The target is a STAS domain-containing protein from Streptomyces.

Target sequence: MSLSQPTPRDDANAHAEVVGGDDPSRLREPSETAVPSRLSVRREDGGRLPPRLVLHFAGDLDVDTAFALRENLTVLAAHATGGVLVLNLSGITFCDTAGLYTLLAIRQTLPVAGVDVSLTQASAVLRAAADRAGLTGQLAFRDVS

Starting minibinder sequence: EEELEEAVRRVRELVLEAAARSDDEEFIRALVFFYQFMRELSRDLLRLIERRRREERRRRRRR

Structure prediction before any mutation:
Amino acid sequence: MSLSQPTPRDDANAHAEVVGGDDPSRLREPSETAVPSRLSVRREDGGRLPPRLVLHFAGDLDVDTAFALRENLTVLAAHATGGVLVLNLSGITFCDTAGLYTLLAIRQTLPVAGVDVSLTQASAVLRAAADRAGLTGQLAFRDVS
Amino acid sequence: EEELEEAVRRVRELVLEAAARSDDEEFIRALVFFYQFMRELSRDLLRLIERRRREERRRRRRR
């Protein structure tokens, strides 16, 4: 019962919606948790020429945690433009079909924005889920980090 | 741009084909999630690409 109160929703922010401009909240965060996430993501600098950003995933990858991840993906992609985004998946302890499609969507779209994607070190749980869904070939897991 | 639209279109076709062939509701729901996620991520990436193109035009104004 750790989620007794959801995150604050912007239900009365009609003034800001019109502008669409971006001004007040410069996309600061979501560092802290109004809602604890069952998926943790840790960043590691992997290099600068070309850019290489390593993300270490741990925990559950499912429809709920995928929504939280998506909110940050464009910011993360911008940091790896012209280089590679490496997803280290060794800490994934649960992955349903929505989680698999989240990884597939990342693999299929980020390269168009100039970010190569590498899915590495998939846990046994993740590999088994991909096998059951028939997605192992499309996900193209690699063993090197 | 055209590559992202094609990728999204391919996923939409996958969803329609699966809905016609399968009665596995969980599978179909997962594919609908995939399509929606692809659409939204693609829109965000297109905005990123467009911002970079605008910045390049500003830097290339006749030197």
């Amino acid at each position: 019962m750790s989620l007794s109160q959801p995150t604050p929703r912007d239900d009365a922010n009609a003034h800001a919606e019109v502008v669409g401009g971006d001004d007040p909240s410069r996309l600061r965060e979501p560092s802290e948790t109004a809602v604890p996430s069952r998926l943790s993501v840790r960043r590691e600098d992997g290099g600068r020429l070309p850019p290489r950003l390593v993300l270490h995933f741990a925990g559950d990858l499912d429809v709920d945690t995928a929504f939280a991840l998506r909110e940050n993906l464009t910011v993360l992609a911008a940091h790896a433009t012209g280089g590679v985004l490496v997803l280290n998946l060794s800490g994934i302890t649960f992955c349903d079909t929505a989680g698999l499609y989240t990884l597939l969507a990342i693999r299929q779209t980020l390269p168009v924005a100039g970010v190569d994607v590498s899915l590495t070190q998939a846990s046994a749980v993740l590999r088994a889920a991909a096998d059951r869904a028939g997605l192992t070939g499309q996900l193209a897991f690699r063993d090197v980090s | 741009e055209e590559e992202l639209e094609e990728a999204v279109r391919r996923v939409r076709e996958l969803v329609l084909e699966a809905a016609a062939r399968s009665d596995d509701e969980e599978f179909i729901r997962a594919l609908v999630f995939f399509y929606q996620f692809m659409r939204e991520l693609s829109r965000d990436l297109l905005r990123l690409i467009e911002r970079r193109r605008r910045e390049e035009r500003r830097r290339r104004r006749r030197r």

All structures and binding effects described here, however plausible, are computed predictions and have not been measured.

The first step is Arg52Pro, in the binder's helix 2, where the arginine only grazes the target's Thr81. The variant is predicted to leave this binder less able to bind the target. No reliable bound structure emerges. Proline lacks the backbone NH that a helix uses for hydrogen bonding, so it probably disturbs the helix. Arg52 stays.

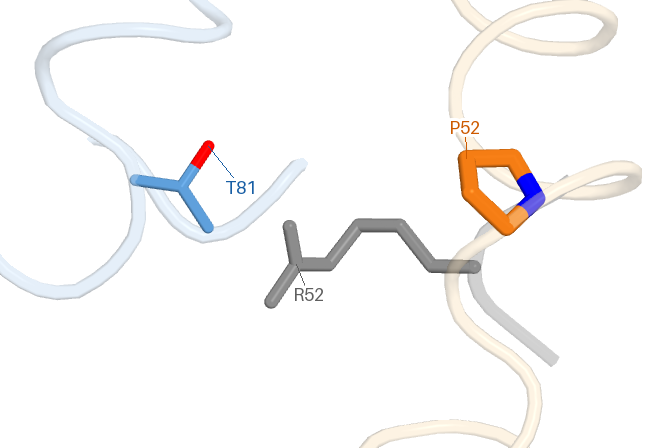
Arg52Pro beside the target's Thr81, with the old side chain in gray, the new one in orange and the target in blue. Dashes in these pictures mark polar contacts in a single prediction; a bond that most other predictions lack is treated as absent in the text.

Ala30Tyr replaces a small helix 2 side chain that rests against the target's Thr97 and Tyr101. In the prediction, this mutant looks like a long step backward. The binder cannot be placed with confidence. A likely reason is that the helix lies close to the target here, leaving room for a methyl group but not a phenol ring.

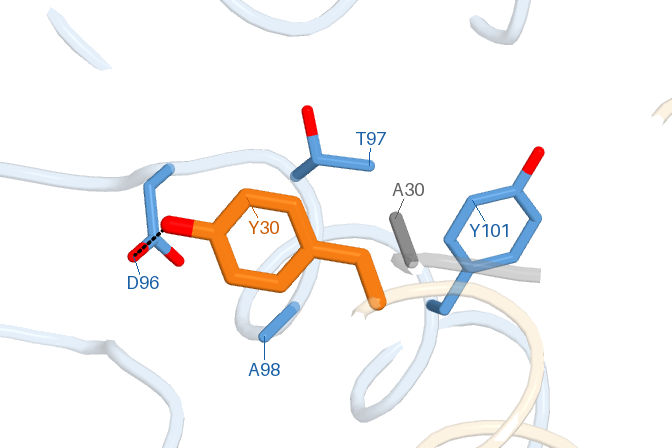
Ala30Tyr with the target's Asp96, Thr97, Ala98 and Tyr101.

One turn along, Phe33Trp enlarges a ring that contacts the target's Val63 and Ala98. The change hurts predicted binding, and the bound arrangement is uncertain. The larger indole may fit this nonpolar patch less comfortably in the starting design, though there are no dependable contacts to confirm that.

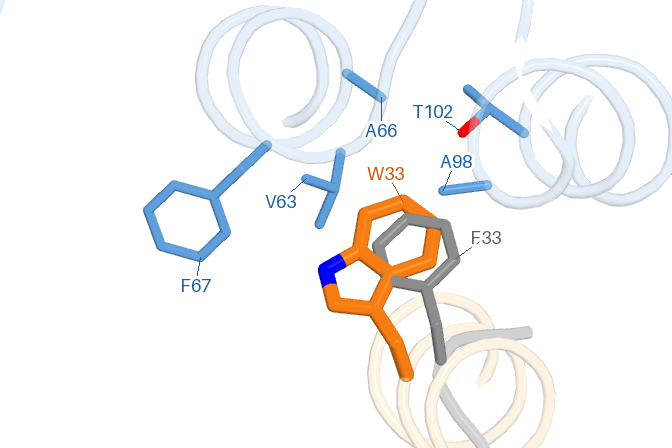
Phe33Trp among the target's Val63, Ala66, Phe67, Ala98 and Thr102.

Leu31Asn+Leu48Asn alters two helix 2 leucines, the first lying against the target's Tyr101 and the second against its Ala78. The computed result is a loss in affinity, with no trustworthy placement of the binder. Asparagine is polar and a poorer helix former than leucine, and either property could matter. The loss cannot be assigned to one position.

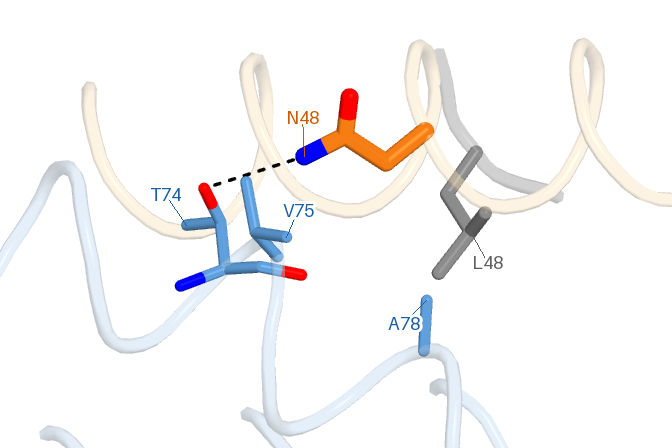
Leu48Asn near the target's Thr74, Val75 and Ala78.

Phe27His changes a helix 2 ring that only brushes the target's Tyr101. Compared with the starting design, still the best so far, the variant ranks higher for predicted binding. His27 forms a hydrogen bond to Tyr101, and the binder's Leu48 picks up the target's Ala77. Histidine keeps a flat ring while offering nitrogens that can pair with a tyrosine hydroxyl, which plausibly explains the gain. His27 is carried forward.

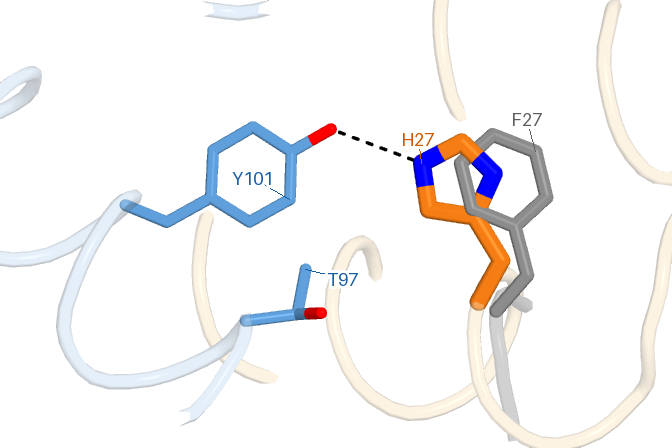
Phe27His beside the target's Thr97 and Tyr101.

Val15Ala+Phe33Trp combines a substitution in helix 1, where Val15 has no consistent target contact, with one at the ring touching the target's Val63 and Ala98. The variant is expected to leave the binder about as able to bind as before. Ala15 meets the target's Tyr101 through packing and a backbone hydrogen bond, and Trp33 adds the target's Ala66. Helix 1 gains further contacts while the binder's Phe34 and Phe37 lose some, so the effects may cancel. The pair is not kept.

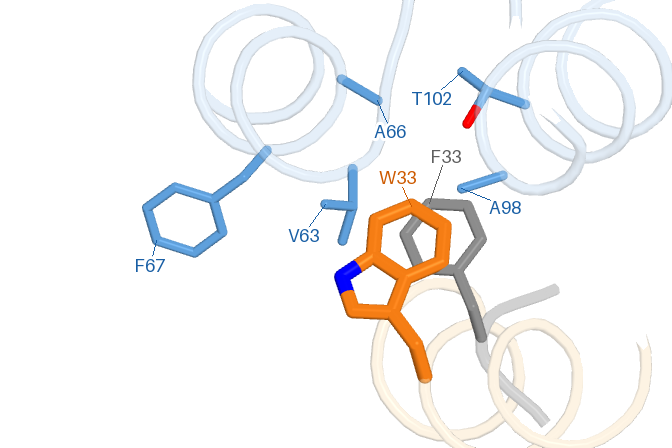
Phe33Trp facing the target's Val63, Ala66, Phe67, Ala98 and Thr102.

Leu4Met sits near the start of helix 1, where leucine leans on the target's Thr109 and Val112. As modelled, the mutant looks like a step backward. Methionine reaches the same partners, while the binder's Glu3 loses Val112 and its Ala30 gains the target's Ala98. These contacts explain little, although a more flexible side chain may cost more to hold in place.

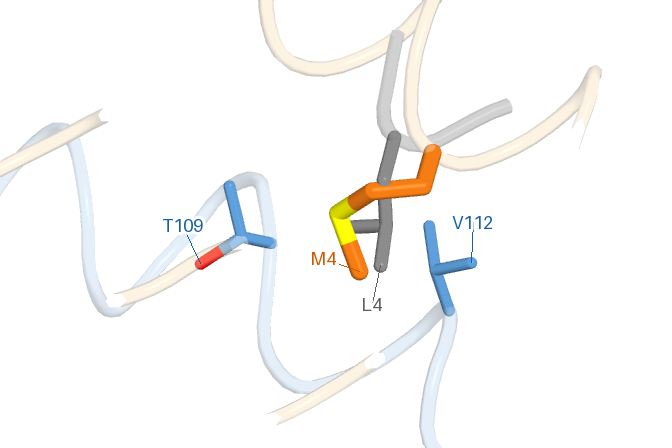
Leu4Met with the target's Thr109 and Val112.

The next step is Glu40Leu+Leu45Ile, both in helix 2. Glu40 lies against the target's Arg70, and Leu45 against its Thr109, Leu110 and Ala113. The change helps predicted binding. Leu40 keeps Arg70 and reaches the target's Phe67, as the binder's Phe37 now does too, while Ile45 retains its predecessor's partners. Leucine may suit the aromatic ring and the hydrocarbon stem of arginine better than glutamate does, but this step does not separate the substitutions. Both are carried forward.

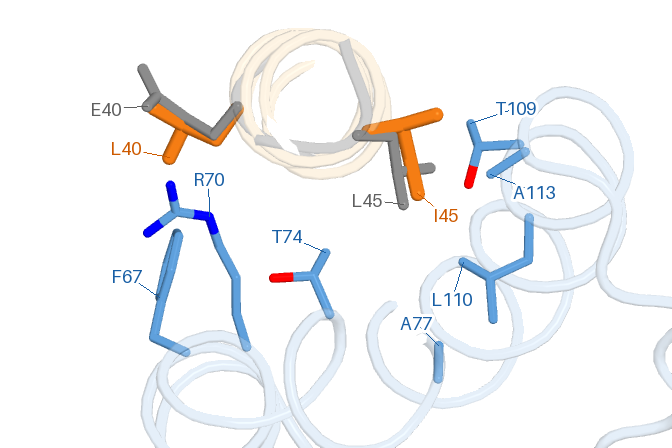
Glu40Leu+Leu45Ile with target residues including Phe67, Arg70, Thr109, Leu110 and Ala113.

Phe37Trp acts at the middle of helix 2, where phenylalanine is surrounded by the target's Ala66, Phe67, Arg70, Thr102 and Ala105. The computed result is a large loss in affinity. No convincing complex is obtained. A site enclosed by two target helices probably has too little room for the wider indole.

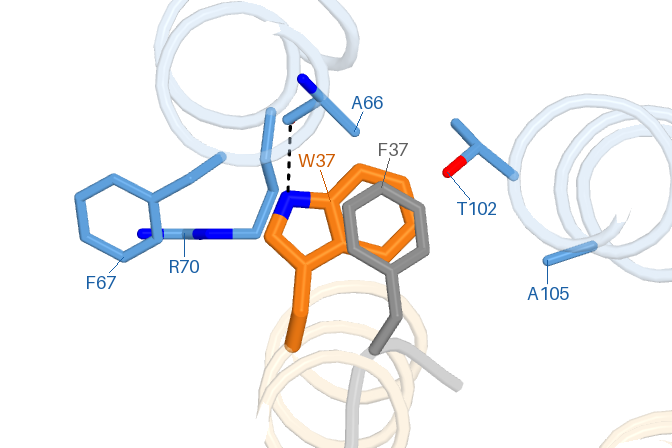
Phe37Trp amid the target's Ala66, Phe67, Arg70, Thr102 and Ala105.

A turn further on, Leu41Phe replaces a side chain touching the target's Leu73, Ala105, Ile106 and Thr109. Against the best design so far, the variant ranks higher for predicted binding. Phe41 keeps Leu73 and Ile106 and exchanges the others for the target's Arg70 and Leu110. Elsewhere, the binder's Ala7 and Val11 gain contacts as Leu4, Leu31 and Phe34 give some up. The ring likely fills this largely hydrophobic hollow more completely, and Phe41 is kept.

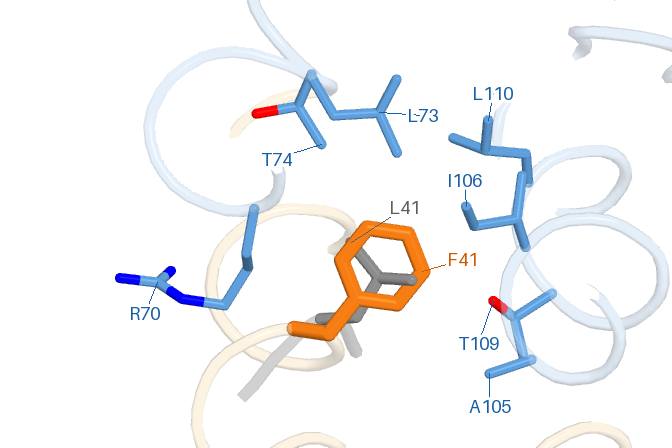
Leu41Phe with target residues including Arg70, Leu73, Ile106 and Leu110.

Ile45Leu restores the starting residue at a position where isoleucine now rests on the target's Thr109 alone. The variant is predicted to leave the binder far less able to bind. Leu45 contacts the target's Leu110 and Ala113 instead, and the recent shifts elsewhere reverse, including the gains at the binder's Ala7 and Val11. The two residues are isomers, so shape is the likely cause: alongside Phe41, branching near the backbone may seat the binder better. Ile45 stays.

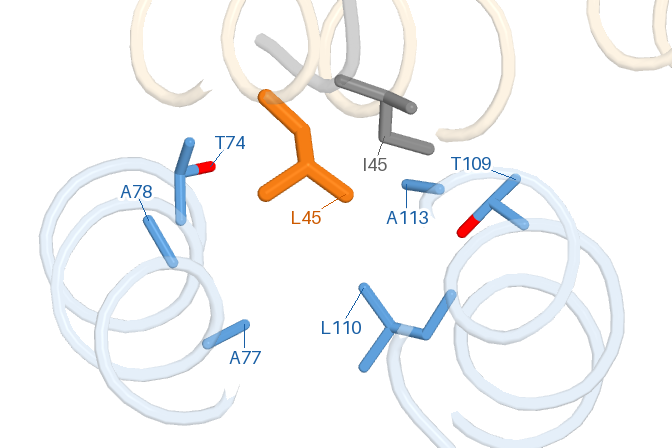
Ile45Leu with target residues including Thr109, Leu110 and Ala113.

Glu3Met+Gln36Asp changes two marginal contacts, that of Glu3 in helix 1 with the target's Val112 and that of Gln36 in helix 2 with its Phe67. In the prediction, the mutant looks like a major setback. Met3 settles on Val112, Asp36 has no lasting partner, and the binder's Ala7 and Val11 again lose their contacts. Aspartate is a poor helix former and a poor neighbor for a nonpolar ring, but either substitution could be responsible.

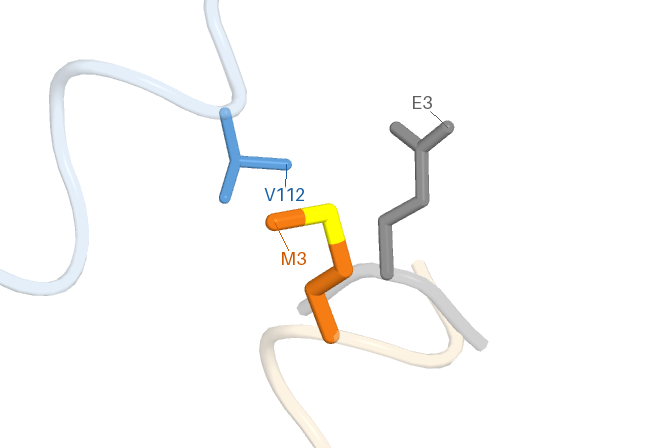
Glu3Met beside the target's Val112.

Glu3Arg+Leu14Ile lies wholly in helix 1. Glu3 skims the target's Val112, and Leu14 touches its Leu104 and Gln138. The change helps modelled binding. Arg3 remains at the fringe of Val112, Ile14 keeps only Gln138, and the binder's Val11 loses the target's Ala105. The contacts do not explain the improvement, and neither substitution can be credited alone. Both are carried forward.

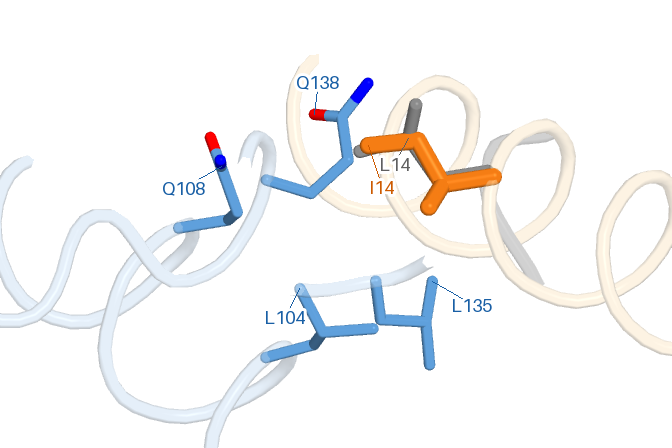
Leu14Ile near the target's Leu104, Gln108, Leu135 and Gln138.

Val15Ala+Phe33Trp now returns in a different setting. Val15 has come to rest on the target's Tyr101, and Phe33 contacts its Val63, Ala66, Phe67 and Ala98. The computed result is a loss in affinity. Ala15 again makes its backbone hydrogen bond to Tyr101, but Trp33 lacks the Phe67 contact. The binder's Glu26 also loses its hydrogen bonds to the target's Thr97, although His27 gains one there. A formerly neutral pair may become costly once there are more interactions to disturb.

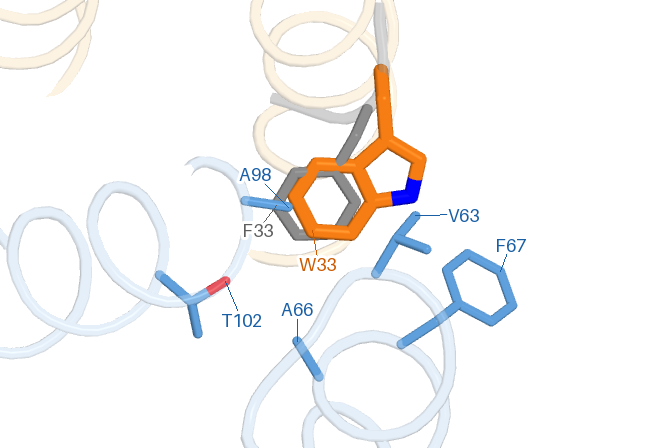
Phe33Trp alongside the target's Val63, Ala66, Phe67, Ala98 and Thr102.

Ala30His+Phe41Ser alters two sites on helix 2. Ala30 sits against the target's Thr97, Ala98 and Tyr101, and Phe41 against its Arg70, Leu73, Thr74, Ile106 and Leu110. Compared with the best design so far, the variant ranks far lower for predicted binding. Its position on the target is unresolved. Histidine may crowd position 30, as tyrosine presumably does, while serine would leave the hollow at position 41 mostly empty. Their separate contributions are unknown.

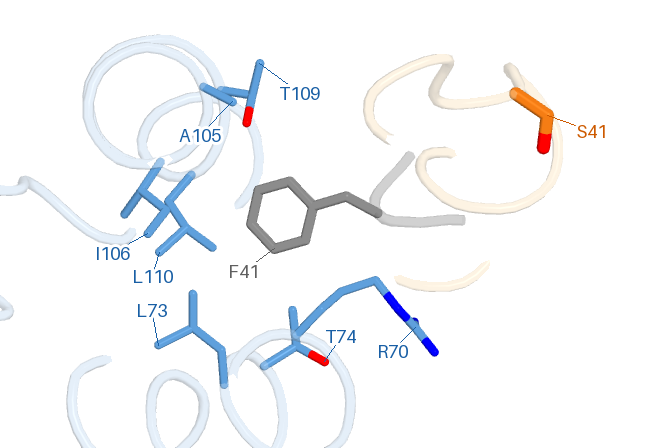
Phe41Ser, laid onto the earlier design's pose, with target residues including Arg70, Leu73, Ile106 and Leu110.

Val15Ala by itself trims the helix 1 side chain that lies on the target's Tyr101. The variant is expected to leave the binder much less able to bind. Ala15 still touches Tyr101 and adds the backbone hydrogen bond, and the binder's Leu31 also reaches that ring, so the contacts do not account for the loss. Valine's bulk may support packing in this version of the binder. Since the pairing with Phe33Trp fares less badly, the two substitutions apparently do not act independently.

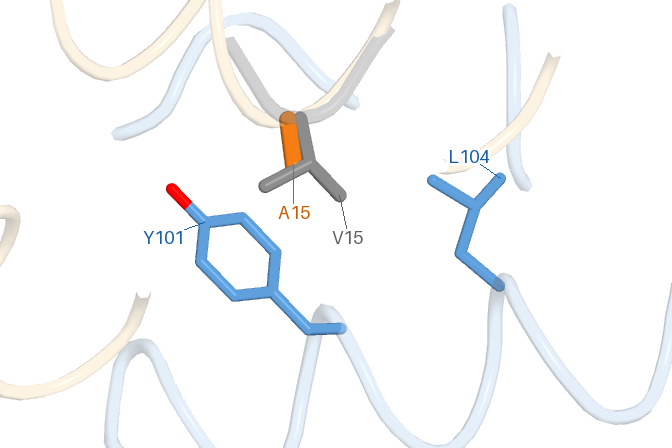
Val15Ala beside the target's Tyr101 and Leu104.

Leu40Asp+Phe41Leu changes neighbors in helix 2. Both touch the target's Arg70, and Phe41 also meets its Leu73, Thr74, Ile106 and Leu110. The change greatly hurts predicted binding. Asp40 stays against Arg70, Leu41 reaches only Arg70 and the target's Ala105, and the binder's Phe37 loses the target's Phe67. Thinner hydrophobic packing is the likely cause, consistent with the earlier advantage of phenylalanine at position 41.

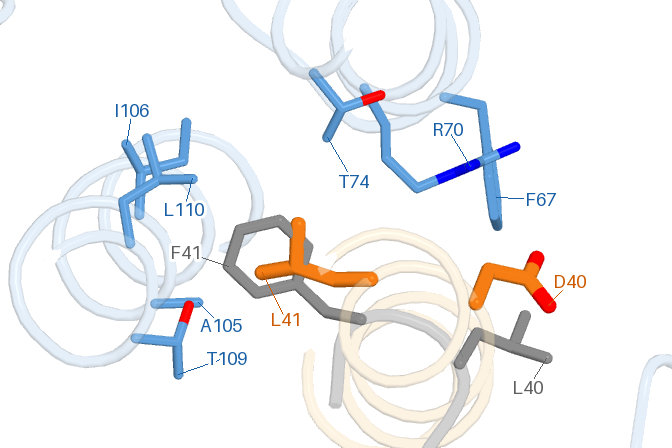
Leu40Asp+Phe41Leu with target residues including Phe67, Arg70, Ala105, Ile106 and Leu110.

Leu40Asp alone replaces the leucine lying along the target's Arg70 and leaves Phe41 in place. The computed result is a loss in affinity, milder than that of the pair, which suggests that both substitutions contribute there. Asp40 touches Arg70 but forms no salt bridge, as is also true of the starting glutamate. A nearby opposite charge does not guarantee an ion pair, and this spot seems to prefer a nonpolar surface. Leu40 stays.

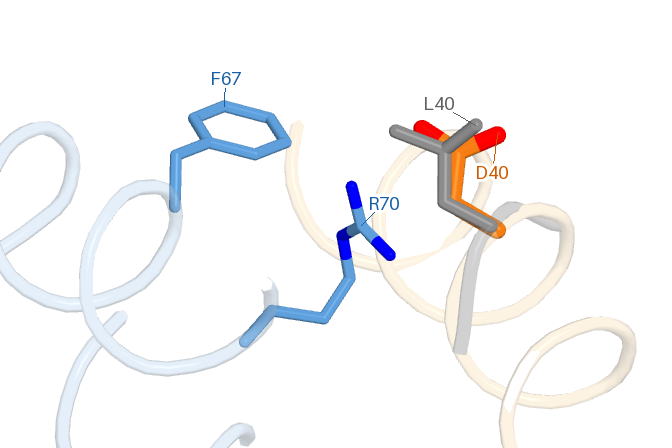
Leu40Asp with the target's Phe67 and Arg70.

The best design overall is Glu3Arg+Leu14Ile+Phe27His+Glu40Leu+Leu41Phe+Leu45Ile. It ranks far above the start for predicted binding, and its interface is modelled with confidence.

Final sequence: EERLEEAVRRVREIVLEAAARSDDEEHIRALVFFYQFMRLFSRDILRLIERRRREERRRRRRR

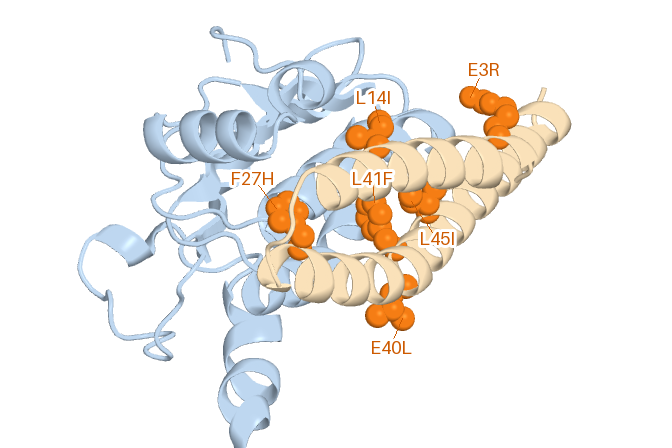
The whole final complex, with the target in pale blue, the binder in pale orange and the side chains that differ from the start as orange spheres.

Against this target, the predictions favor a binder that lays a closely fitted hydrophobic face of helix 2 between the target helices bearing Arg70 and Ala105. The binder's phenylalanines at 33, 37 and 41 form the center of that face. Position 40 does best with leucine beside the target's Arg70, and position 45, at least with Phe41 present, prefers isoleucine against the target's Thr109. Around the target's Tyr101, the favored binder residues are a small alanine at 30, a hydrogen-bonding histidine at 27 and valine at 15. In helix 1, leucine is preferred to methionine at position 4.

Polar contacts border this core in the model: the binder's Asp44 forms a salt bridge with the target's Arg70, its Glu26 hydrogen bonds to the target's Thr97, and its Arg21 and Arg52 hydrogen bond to the target backbone. Their individual worth is not established. The predictions argue against bulky residues at binder position 30, tryptophan at 37 and, less sharply, at 33, smaller side chains at 41, aspartate at 40, asparagines at 31 and 48 together, and proline at 52.